Substitutions in a minibinder against a Phytophthora infestans PX domain-containing protein

Target, a PX domain-containing protein from Phytophthora infestans (possibly a single domain of it): MSTLQPLQHLTPVPLEPTLSSKAAAPISFLETIDRIEINHTIVRHDVVYYAVDVFLLHHTSRIPTHNTPTANASRPDYQVLHRFSQFADLRYQAWIYAQRKHEDGHICKYCSKYMHFILYSLSQPSMYVKLVTSVERRKKVLKKFCNAFVDMARSSKMEPHSREAMCDSCQAIPHLVESFLRG

Starting binder: MSKKVKILLENIKEAKEKVKKESGDENLIKFLDILKEQAKENPDDKKIISILELEVAQIRKLYGMH

In silico complex, binder last:
């Protein structure tokens, strides 16, 4: 019905109106992200920083030119610099929140997804990756890690009938991911 | 030494034995030794110990351990 929307600060309808979540605002932000790329590093005071290029989805009425092979190679909307330990901190904090004791000892599906990724994926900012991989390999690992974390953080919206959408503890995780991506 | 650190060191020892038996991955064995030394050097640093627990847990899960 609503064919004409006034300017609402480019803030469309918040997350699913049938689900009340304290993570609604950060999930709404994460849903504006098209992709993350990590293509170069910057050295400051002898510390390597990874340039996290954030590409946002633009204009709800604008259809991106998906059939243009190079159109998506445009400049990122903004960039955040993080050193490796900051990625590792994000992984660690998400782990802490996801592993906290749940009702009756059960782990919700949201937390289970994070725990499974953190325990089994090799594309993570682990100490092993830091010690044994090249800078070129680390950029690829961190890119996959960030995109996976964004996808997981916003995925509760994809399960409207989920028996356990998000527990109180894991509602912090979208905030962690948003904060990391805003710098 | 705290109980948490003692358990961590045992988990590392067990993980090393598993890795030696199943793959013999020398880089991973060396890494586990690094984790062990970090635990011994920082036994009272709760954050470092928790991070080491996570690293060891990941390796243990990759080798089917609990």
């Amino acid at each position: 019905m609503s064919t004409l929307q006034p300017l609402q600060h480019l803030t469309p309808v918040p997350l699913e109106p049938t689900l009340s979540s304290k993570a609604a605002a950060p999930i709404s932000f994460l849903e504006t992200i098209d992709r993350i790329e990590i293509n170069h590093t910057i050295v400051r005071h002898d510390v390597v920083y990874y340039a996290v290029d954030v590409f946002l989805l633009h204009h709800t009425s604008r259809i991106p030119t998906h059939n243009t092979p190079t159109a998506n190679a445009s400049r990122p909307d903004y960039q955040v610099l993080h050193r490796f330990s900051q990625f590792a901190d994000l992984r660690y904090q998400a782990w802490i929140y996801a592993q906290r004791k749940h009702e009756d000892g059960h782990i919700c599906k949201y937390c289970s997804k994070y725990m499974h990724f953190i325990l089994y994926s090799l594309s993570q900012p682990s100490m092993y990756v830091k010690l044994v991989t090249s800078v070129e390999r680390r950029k690829k690992v961190l890119k996959k890690f960030c995109n996976a974390f964004v996808d997981m953080a916003r995925s509760s919206k994809m399960e409207p009938h989920s028996r356990e959408a998000m527990c109180d503890s894991c509602q912090a995780i979208p905030h962690l991911v948003e904060s990391f991506l805003r710098g | 030494m705290s109980k948490k650190v003692k358990i961590l060191l045992e988990n590392i020892k067990e993980a090393k034995e598993k890795v030696k038996k199943e793959s013999g991955d020398e880089n991973l064995i060396k890494f586990l030794d690094i984790l062990k030394e970090q635990a011994k050097e920082n036994p009272d640093d709760k954050k470092i110990i928790s991070i080491l627990e996570l690293e060891v847990a990941q390796i243990r899960k990759l080798y089917g351990m609990h």

All structures and binding outcomes described here are computational predictions, and none has been measured in an experiment.

1. Phe31→Val changes a residue in the binder's second helix that packs against target Met127, Tyr128 and Leu131. The substitution is predicted to stabilize the complex greatly, and the variant becomes the baseline. Val31 keeps Met127 and Tyr128 but no longer reaches Leu131, while binder Asn27 gains contact with target Val132. A smaller hydrophobic side chain probably lets the helix settle more comfortably against this nonpolar patch.

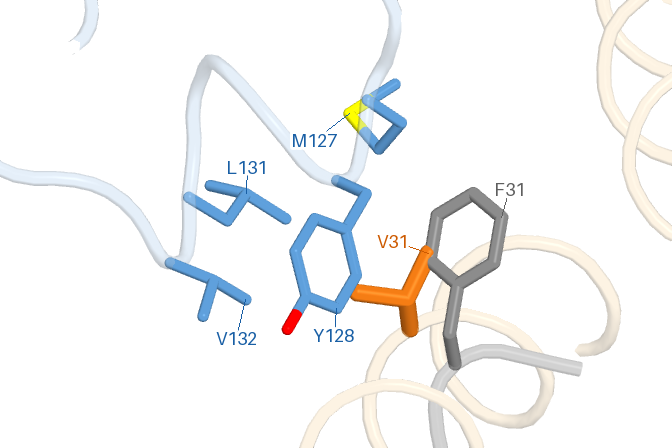
Phe31→Val beside target Met127, Tyr128, Leu131 and Val132, with the old side chain in gray, the new one in orange and target residues in blue. These views use one predicted model apiece and draw its polar contacts as dashes; only those that persist from model to model count as bonds in the text.

2. Glu55→Asn lies in the binder's third helix, where the glutamate forms a salt bridge with target Arg91, packs on Ser126 and Met127, and hydrogen-bonds to the Met127 backbone. This is predicted to be very harmful, so the baseline stands. Asn55 retains the Met127 interactions but loses Arg91 and Ser126, although binder Val31 now touches target Leu131. The shorter, neutral amide apparently cannot replace a carboxylate that pairs with the arginine.

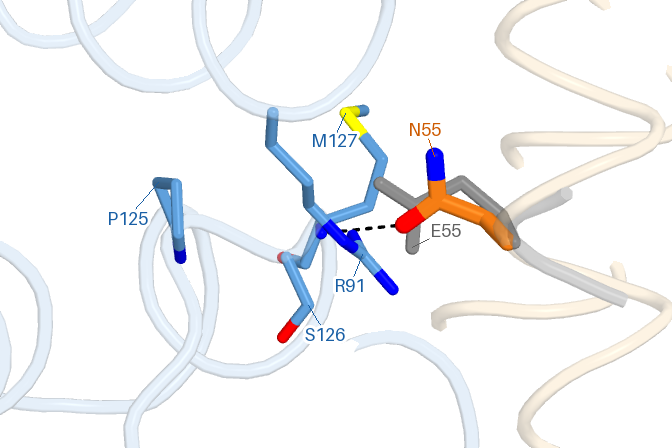
Glu55→Asn with target Arg91, Pro125, Ser126 and Met127.

3. Glu55→Gln is combined with Leu62→Asn. In the baseline, Glu55 links target Arg91 to Ser126 and Met127, and Leu62, further along the third helix, rests on target Leu122. The pair is predicted to destabilize the complex severely and is dropped. No reliable binding arrangement emerges, so new contacts cannot be assigned. Glutamine keeps the length of glutamate without its charge, and asparagine puts a polar group where a hydrophobic one was; either could contribute.

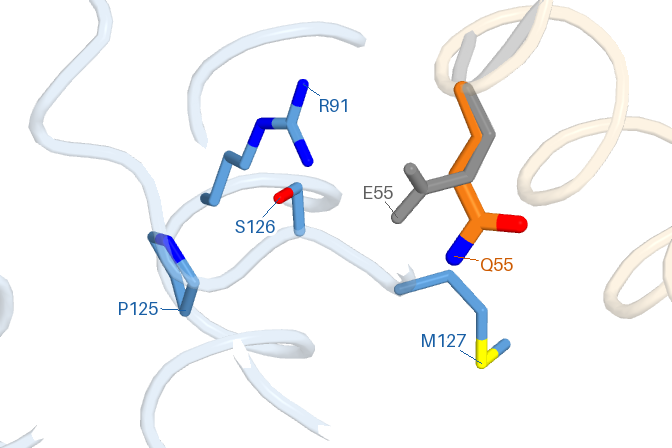
Glu55→Gln, with the variant overlaid on the earlier design's pose, near target Arg91, Pro125, Ser126 and Met127.

4. Leu28→Val and Leu54→Tyr alter different binder helices. Leu28, in the second, touches target Tyr128, while Leu54, in the third, sits against target Arg91, Trp95 and Ile118. Together they are predicted to be very harmful and are not kept. The binder's placement becomes uncertain. A tyrosine ring may be too bulky for the space leucine occupies, but this variant cannot separate that effect from the shortening at position 28.

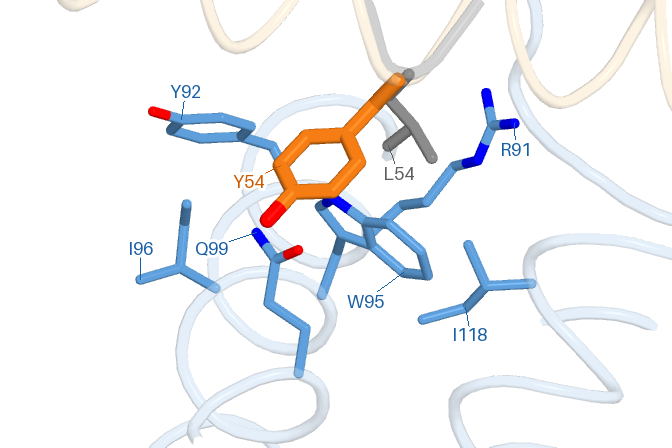
Leu54→Tyr, with the variant overlaid on the earlier design's pose, among target Arg91, Tyr92, Trp95, Ile96, Gln99 and Ile118.

5. Glu55→Gln is next paired with Leu62→Phe, replacing the binder's salt-bridge partner for target Arg91 and the leucine that meets target Leu122. Strong destabilization is predicted, and the baseline is unchanged. Again the model gives no dependable pose. Position 62 stays hydrophobic here, so the lost charge at position 55, shared with variants 2 and 3, is the likelier cause, though the larger ring may add to it.

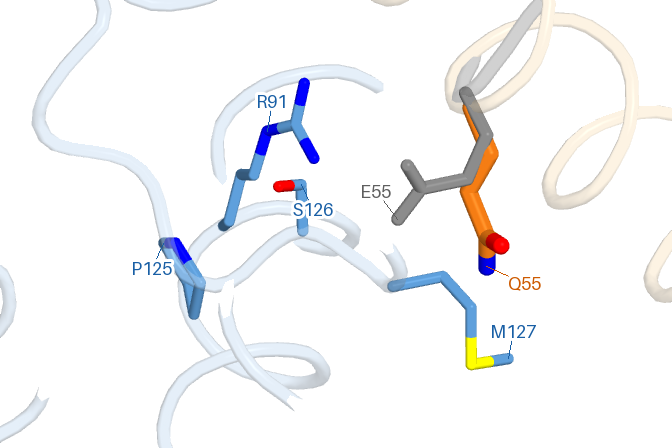
Glu55→Gln beside target Arg91, Pro125, Ser126 and Met127.

6. Glu55→Met and Gln58→His change neighboring turns of the binder's third helix. Both original residues engage target Arg91, Glu55 through its salt bridge and Gln58 through a hydrogen bond, and Gln58 also bonds to the backbone of target Ser121. The combination is predicted to be highly harmful and is discarded. The complex cannot be modelled with confidence. Methionine offers no charge, and histidine may not reproduce the reach of glutamine, so the polar network around Arg91 plausibly comes apart.

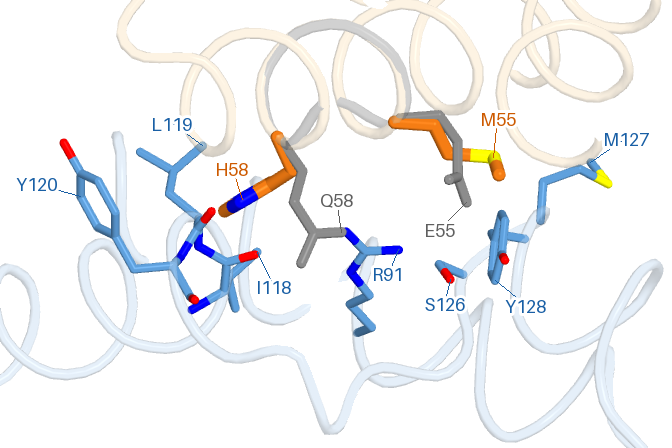
Glu55→Met and Gln58→His, overlaid on the earlier design's pose, with target Arg91, Ile118, Leu119, Tyr120, Ser126, Met127 and Tyr128.

7. Lys47→Asp accompanies Leu62→Phe. Lys47, early in the binder's third helix, forms a salt bridge with target Asp89 and lies against Tyr92, while Leu62 contacts target Leu122. The variant is predicted to destabilize the complex and is not retained. Phe62 still meets Leu122, but Asp47 loses the salt bridge and only grazes Tyr92. Placing a negative charge near Asp89 is a likely cost, although neither substitution is isolated.

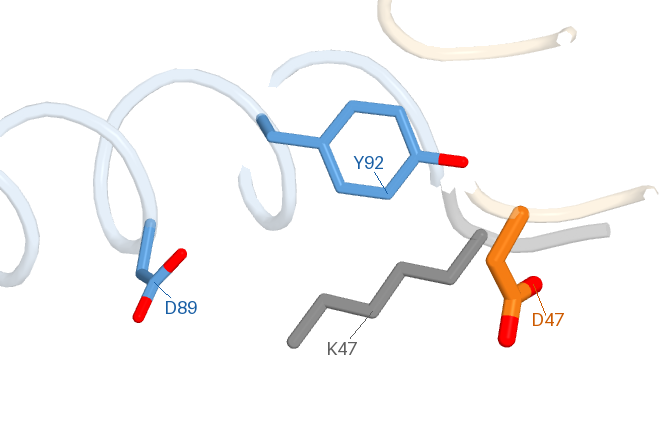
Lys47→Asp near target Asp89 and Tyr92.

8. Ile51→Gln and Tyr63→Asn both fall in the binder's third helix. Ile51 packs against target Tyr92, whereas Tyr63 has no persistent contact with the target. The pair is predicted to be helpful, and this variant becomes the baseline. Gln51 stays on Tyr92, and Asn63 likewise makes no steady contact. Elsewhere, binder Leu54 gains target Tyr92 and binder Leu62 gains target Tyr120. The helix may sit a little differently, but the benefit cannot be assigned to either substitution alone.

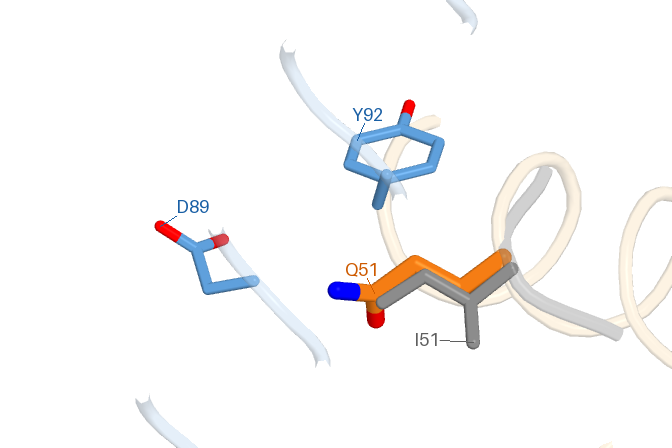
Ile51→Gln near target Asp89 and Tyr92.

9. Asp45→Asn removes a negative charge from a binder loop residue that has no lasting contact with the target. It is predicted to be harmless but brings no gain, so the baseline remains. Asn45 also stays clear of the target, which probably explains why its charge matters little.

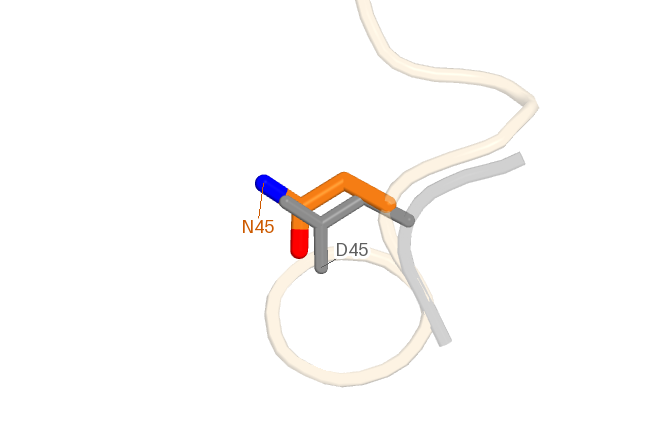
Asp45→Asn, with no target residue close enough to be drawn.

10. Leu28→Phe enlarges a second-helix residue of the binder that lies on target Tyr128. Predicted stability is essentially unchanged, and the substitution is not adopted. Phe28 keeps Tyr128, binder Asn27 now also touches that ring, binder Ser50 hydrogen-bonds to target Tyr92, and binder Lys61 reaches target Leu119. The site seems to have room for an aromatic group, but the added contacts bring no evident advantage.

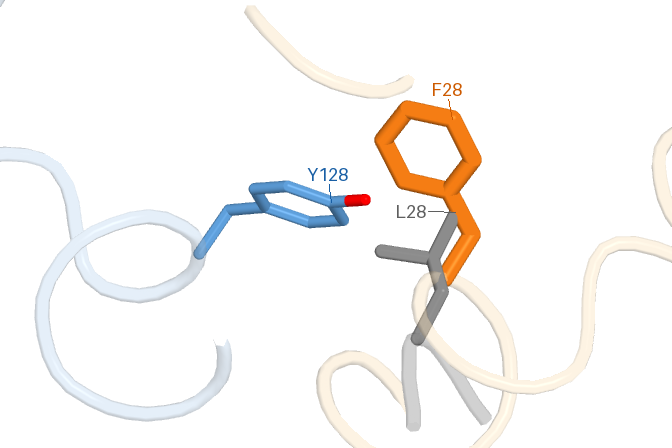
Leu28→Phe beside target Tyr128.

11. Val31→Phe restores the binder's starting residue and comes with Lys61→His in the third helix. Val31 contacts target Met127 and Tyr128, and Lys61 lies against target Tyr120. The prediction is a large destabilization, and both are set aside. Phe31 regains Leu131, binder Asn27 loses target Val132, and His61 touches Leu119 as well as Tyr120. The changes around position 31 reverse those of variant 1, suggesting that the bulky ring is responsible, though a histidine effect cannot be excluded.

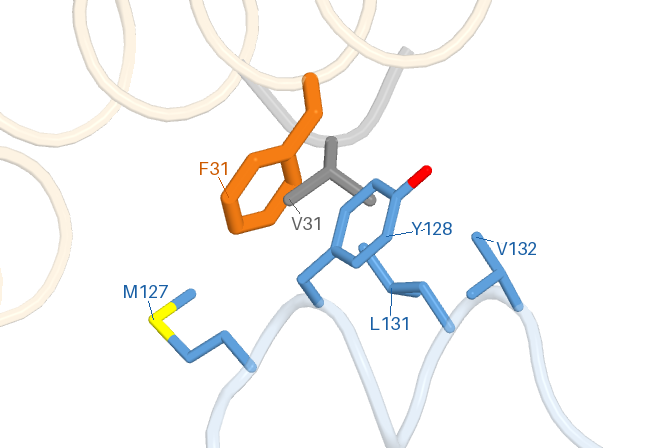
Val31→Phe with target Met127, Tyr128, Leu131 and Val132.

12. Asn27→Ala and Leu28→Val shorten adjacent residues of the binder's second helix, which touch target Val132 and Tyr128, respectively. The pair is predicted to be harmless, with no clear benefit, and is not carried forward. Ala27 and Val28 each keep the original partner, so this edge of the interface appears to need little bulk. That tolerance points to Tyr54 as the likelier problem in variant 4, although the backgrounds differ.

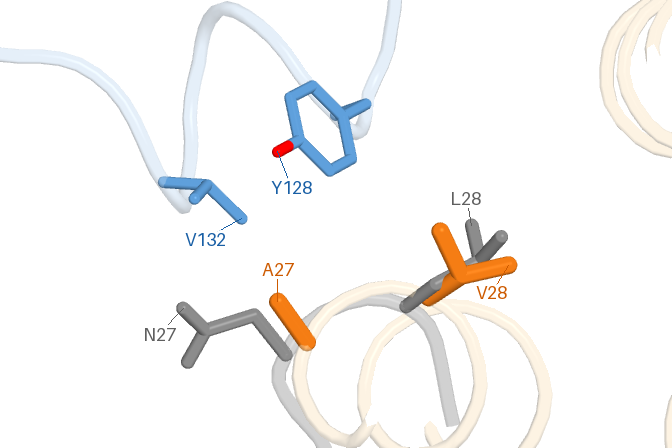
Asn27→Ala and Leu28→Val beside target Tyr128 and Val132.

13. Leu62→Ile rearranges the branching of a binder side chain that packs on target Tyr120 and Leu122. No appreciable change in stability is predicted, and the baseline keeps its leucine. Ile62 holds Leu122 but gives up Tyr120, which suggests that the Tyr120 contact contributes little from this position.

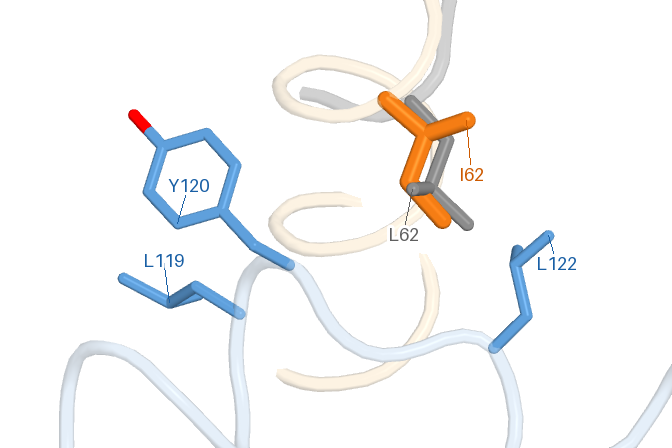
Leu62→Ile near target Leu119, Tyr120 and Leu122.

14. Lys47→Phe replaces the binder lysine that pairs with target Asp89 and leans on Tyr92. This is predicted to be harmful and is not kept. Phe47 still packs on Tyr92 but cannot form the salt bridge. Taken with variant 7, the result suggests that the positive charge matters here and that aromatic packing does not make up for it.

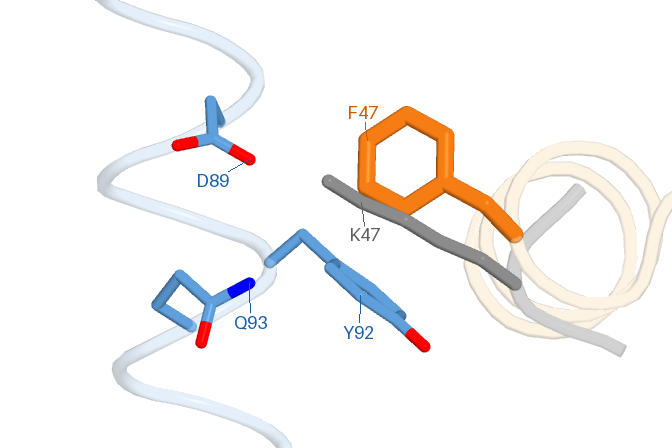
Lys47→Phe with target Asp89, Tyr92 and Gln93.

15. Leu54→Ile alters the binder residue nestled among target Arg91, Tyr92, Trp95 and Ile118. The complex is predicted to be destabilized, so the leucine stays. Ile54 retains Tyr92 and Trp95 but loses Arg91 and Ile118, and binder Gln58 loses its hydrogen bond to Arg91. Isoleucine branches closer to the backbone, and it probably fills the site less well despite its equal size.

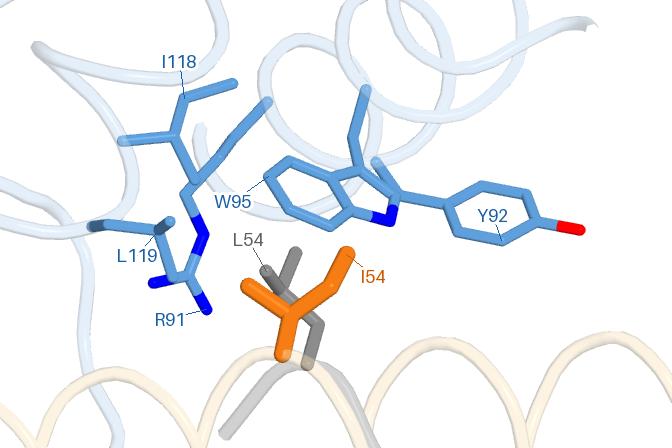
Leu54→Ile among target Arg91, Tyr92, Trp95, Ile118 and Leu119.

16. Leu54→Met places an unbranched side chain at the same binder position, where leucine meets target Arg91, Tyr92, Trp95 and Ile118. It is predicted to be harmless, though no improvement, and the baseline stands. Met54 preserves all these contacts, while binder Ser50 gains a hydrogen bond to target Tyr92 and binder Lys61 touches target Leu119. Flexible methionine can presumably follow the shape of the site in a way that isoleucine cannot.

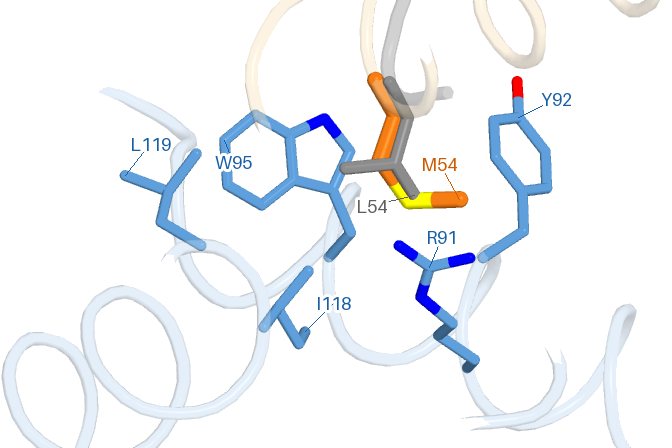
Leu54→Met among target Arg91, Tyr92, Trp95, Ile118 and Leu119.

17. Val31→Ile is combined with Leu62→Ile. Binder Val31 rests on target Met127 and Tyr128, and Leu62 on target Tyr120 and Leu122. The variant is predicted to be harmful and is dropped. Ile31 keeps both partners, Ile62 keeps only Leu122, and binder Lys61 gains target Leu119. Because Leu62→Ile alone is neutral in variant 13, Ile31 is the likelier cause. Its contacts do not explain the loss, but a cost for extra bulk would agree with the phenylalanine results.

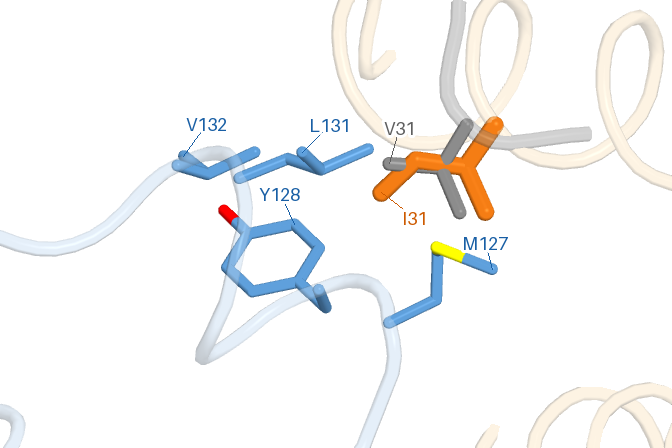
Val31→Ile beside target Met127, Tyr128, Leu131 and Val132.

The best design overall is variant 8, which carries Phe31→Val, Ile51→Gln and Tyr63→Asn. Its interface is modelled with confidence, and it is predicted to form a much more stable complex than the starting binder.

Final binder: MSKKVKILLENIKEAKEKVKKESGDENLIKVLDILKEQAKENPDDKKIISQLELEVAQIRKLNGMH

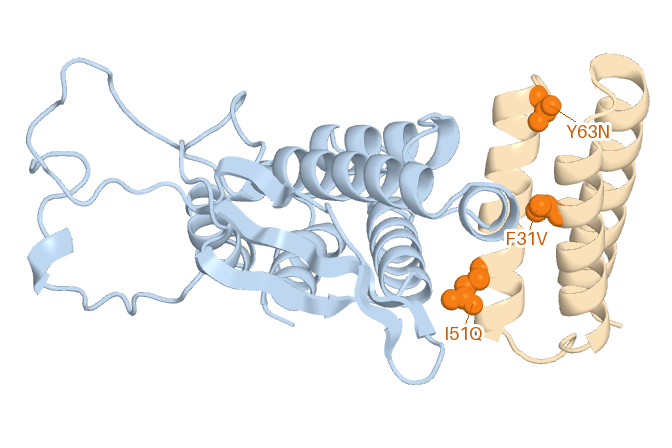
The whole final complex, with the target in pale blue, the binder in pale orange and the side chains that differ from the start as orange spheres.

The predictions favor a binder whose third helix combines matched charges with well-shaped hydrophobic packing. They favor glutamate at binder position 55, paired with target Arg91 and bonded to the Met127 backbone, and lysine at 47, opposite target Asp89. Gln58 adds hydrogen bonds to target Arg91 and the Ser121 backbone, although its own contribution is not isolated. Position 54 suits leucine or methionine against target Arg91, Tyr92, Trp95 and Ile118. Glutamine at 51, on target Tyr92, is favored in combination with asparagine at 63.

On the binder's second helix, the predictions favor a small hydrophobic residue at position 31, with valine the best of those tried against target Met127 and Tyr128. Binder Ile34 and Leu35 complete this patch on target Leu131 and Met127 but are not varied. The edges are more permissive: binder position 27 accepts asparagine or alanine, 28 accepts leucine, phenylalanine or valine (the last alongside Ala27), and 62 accepts leucine or isoleucine. The predictions argue against removing the charge at 55 or 47, enlarging residue 31, and placing isoleucine or, less certainly, tyrosine at 54.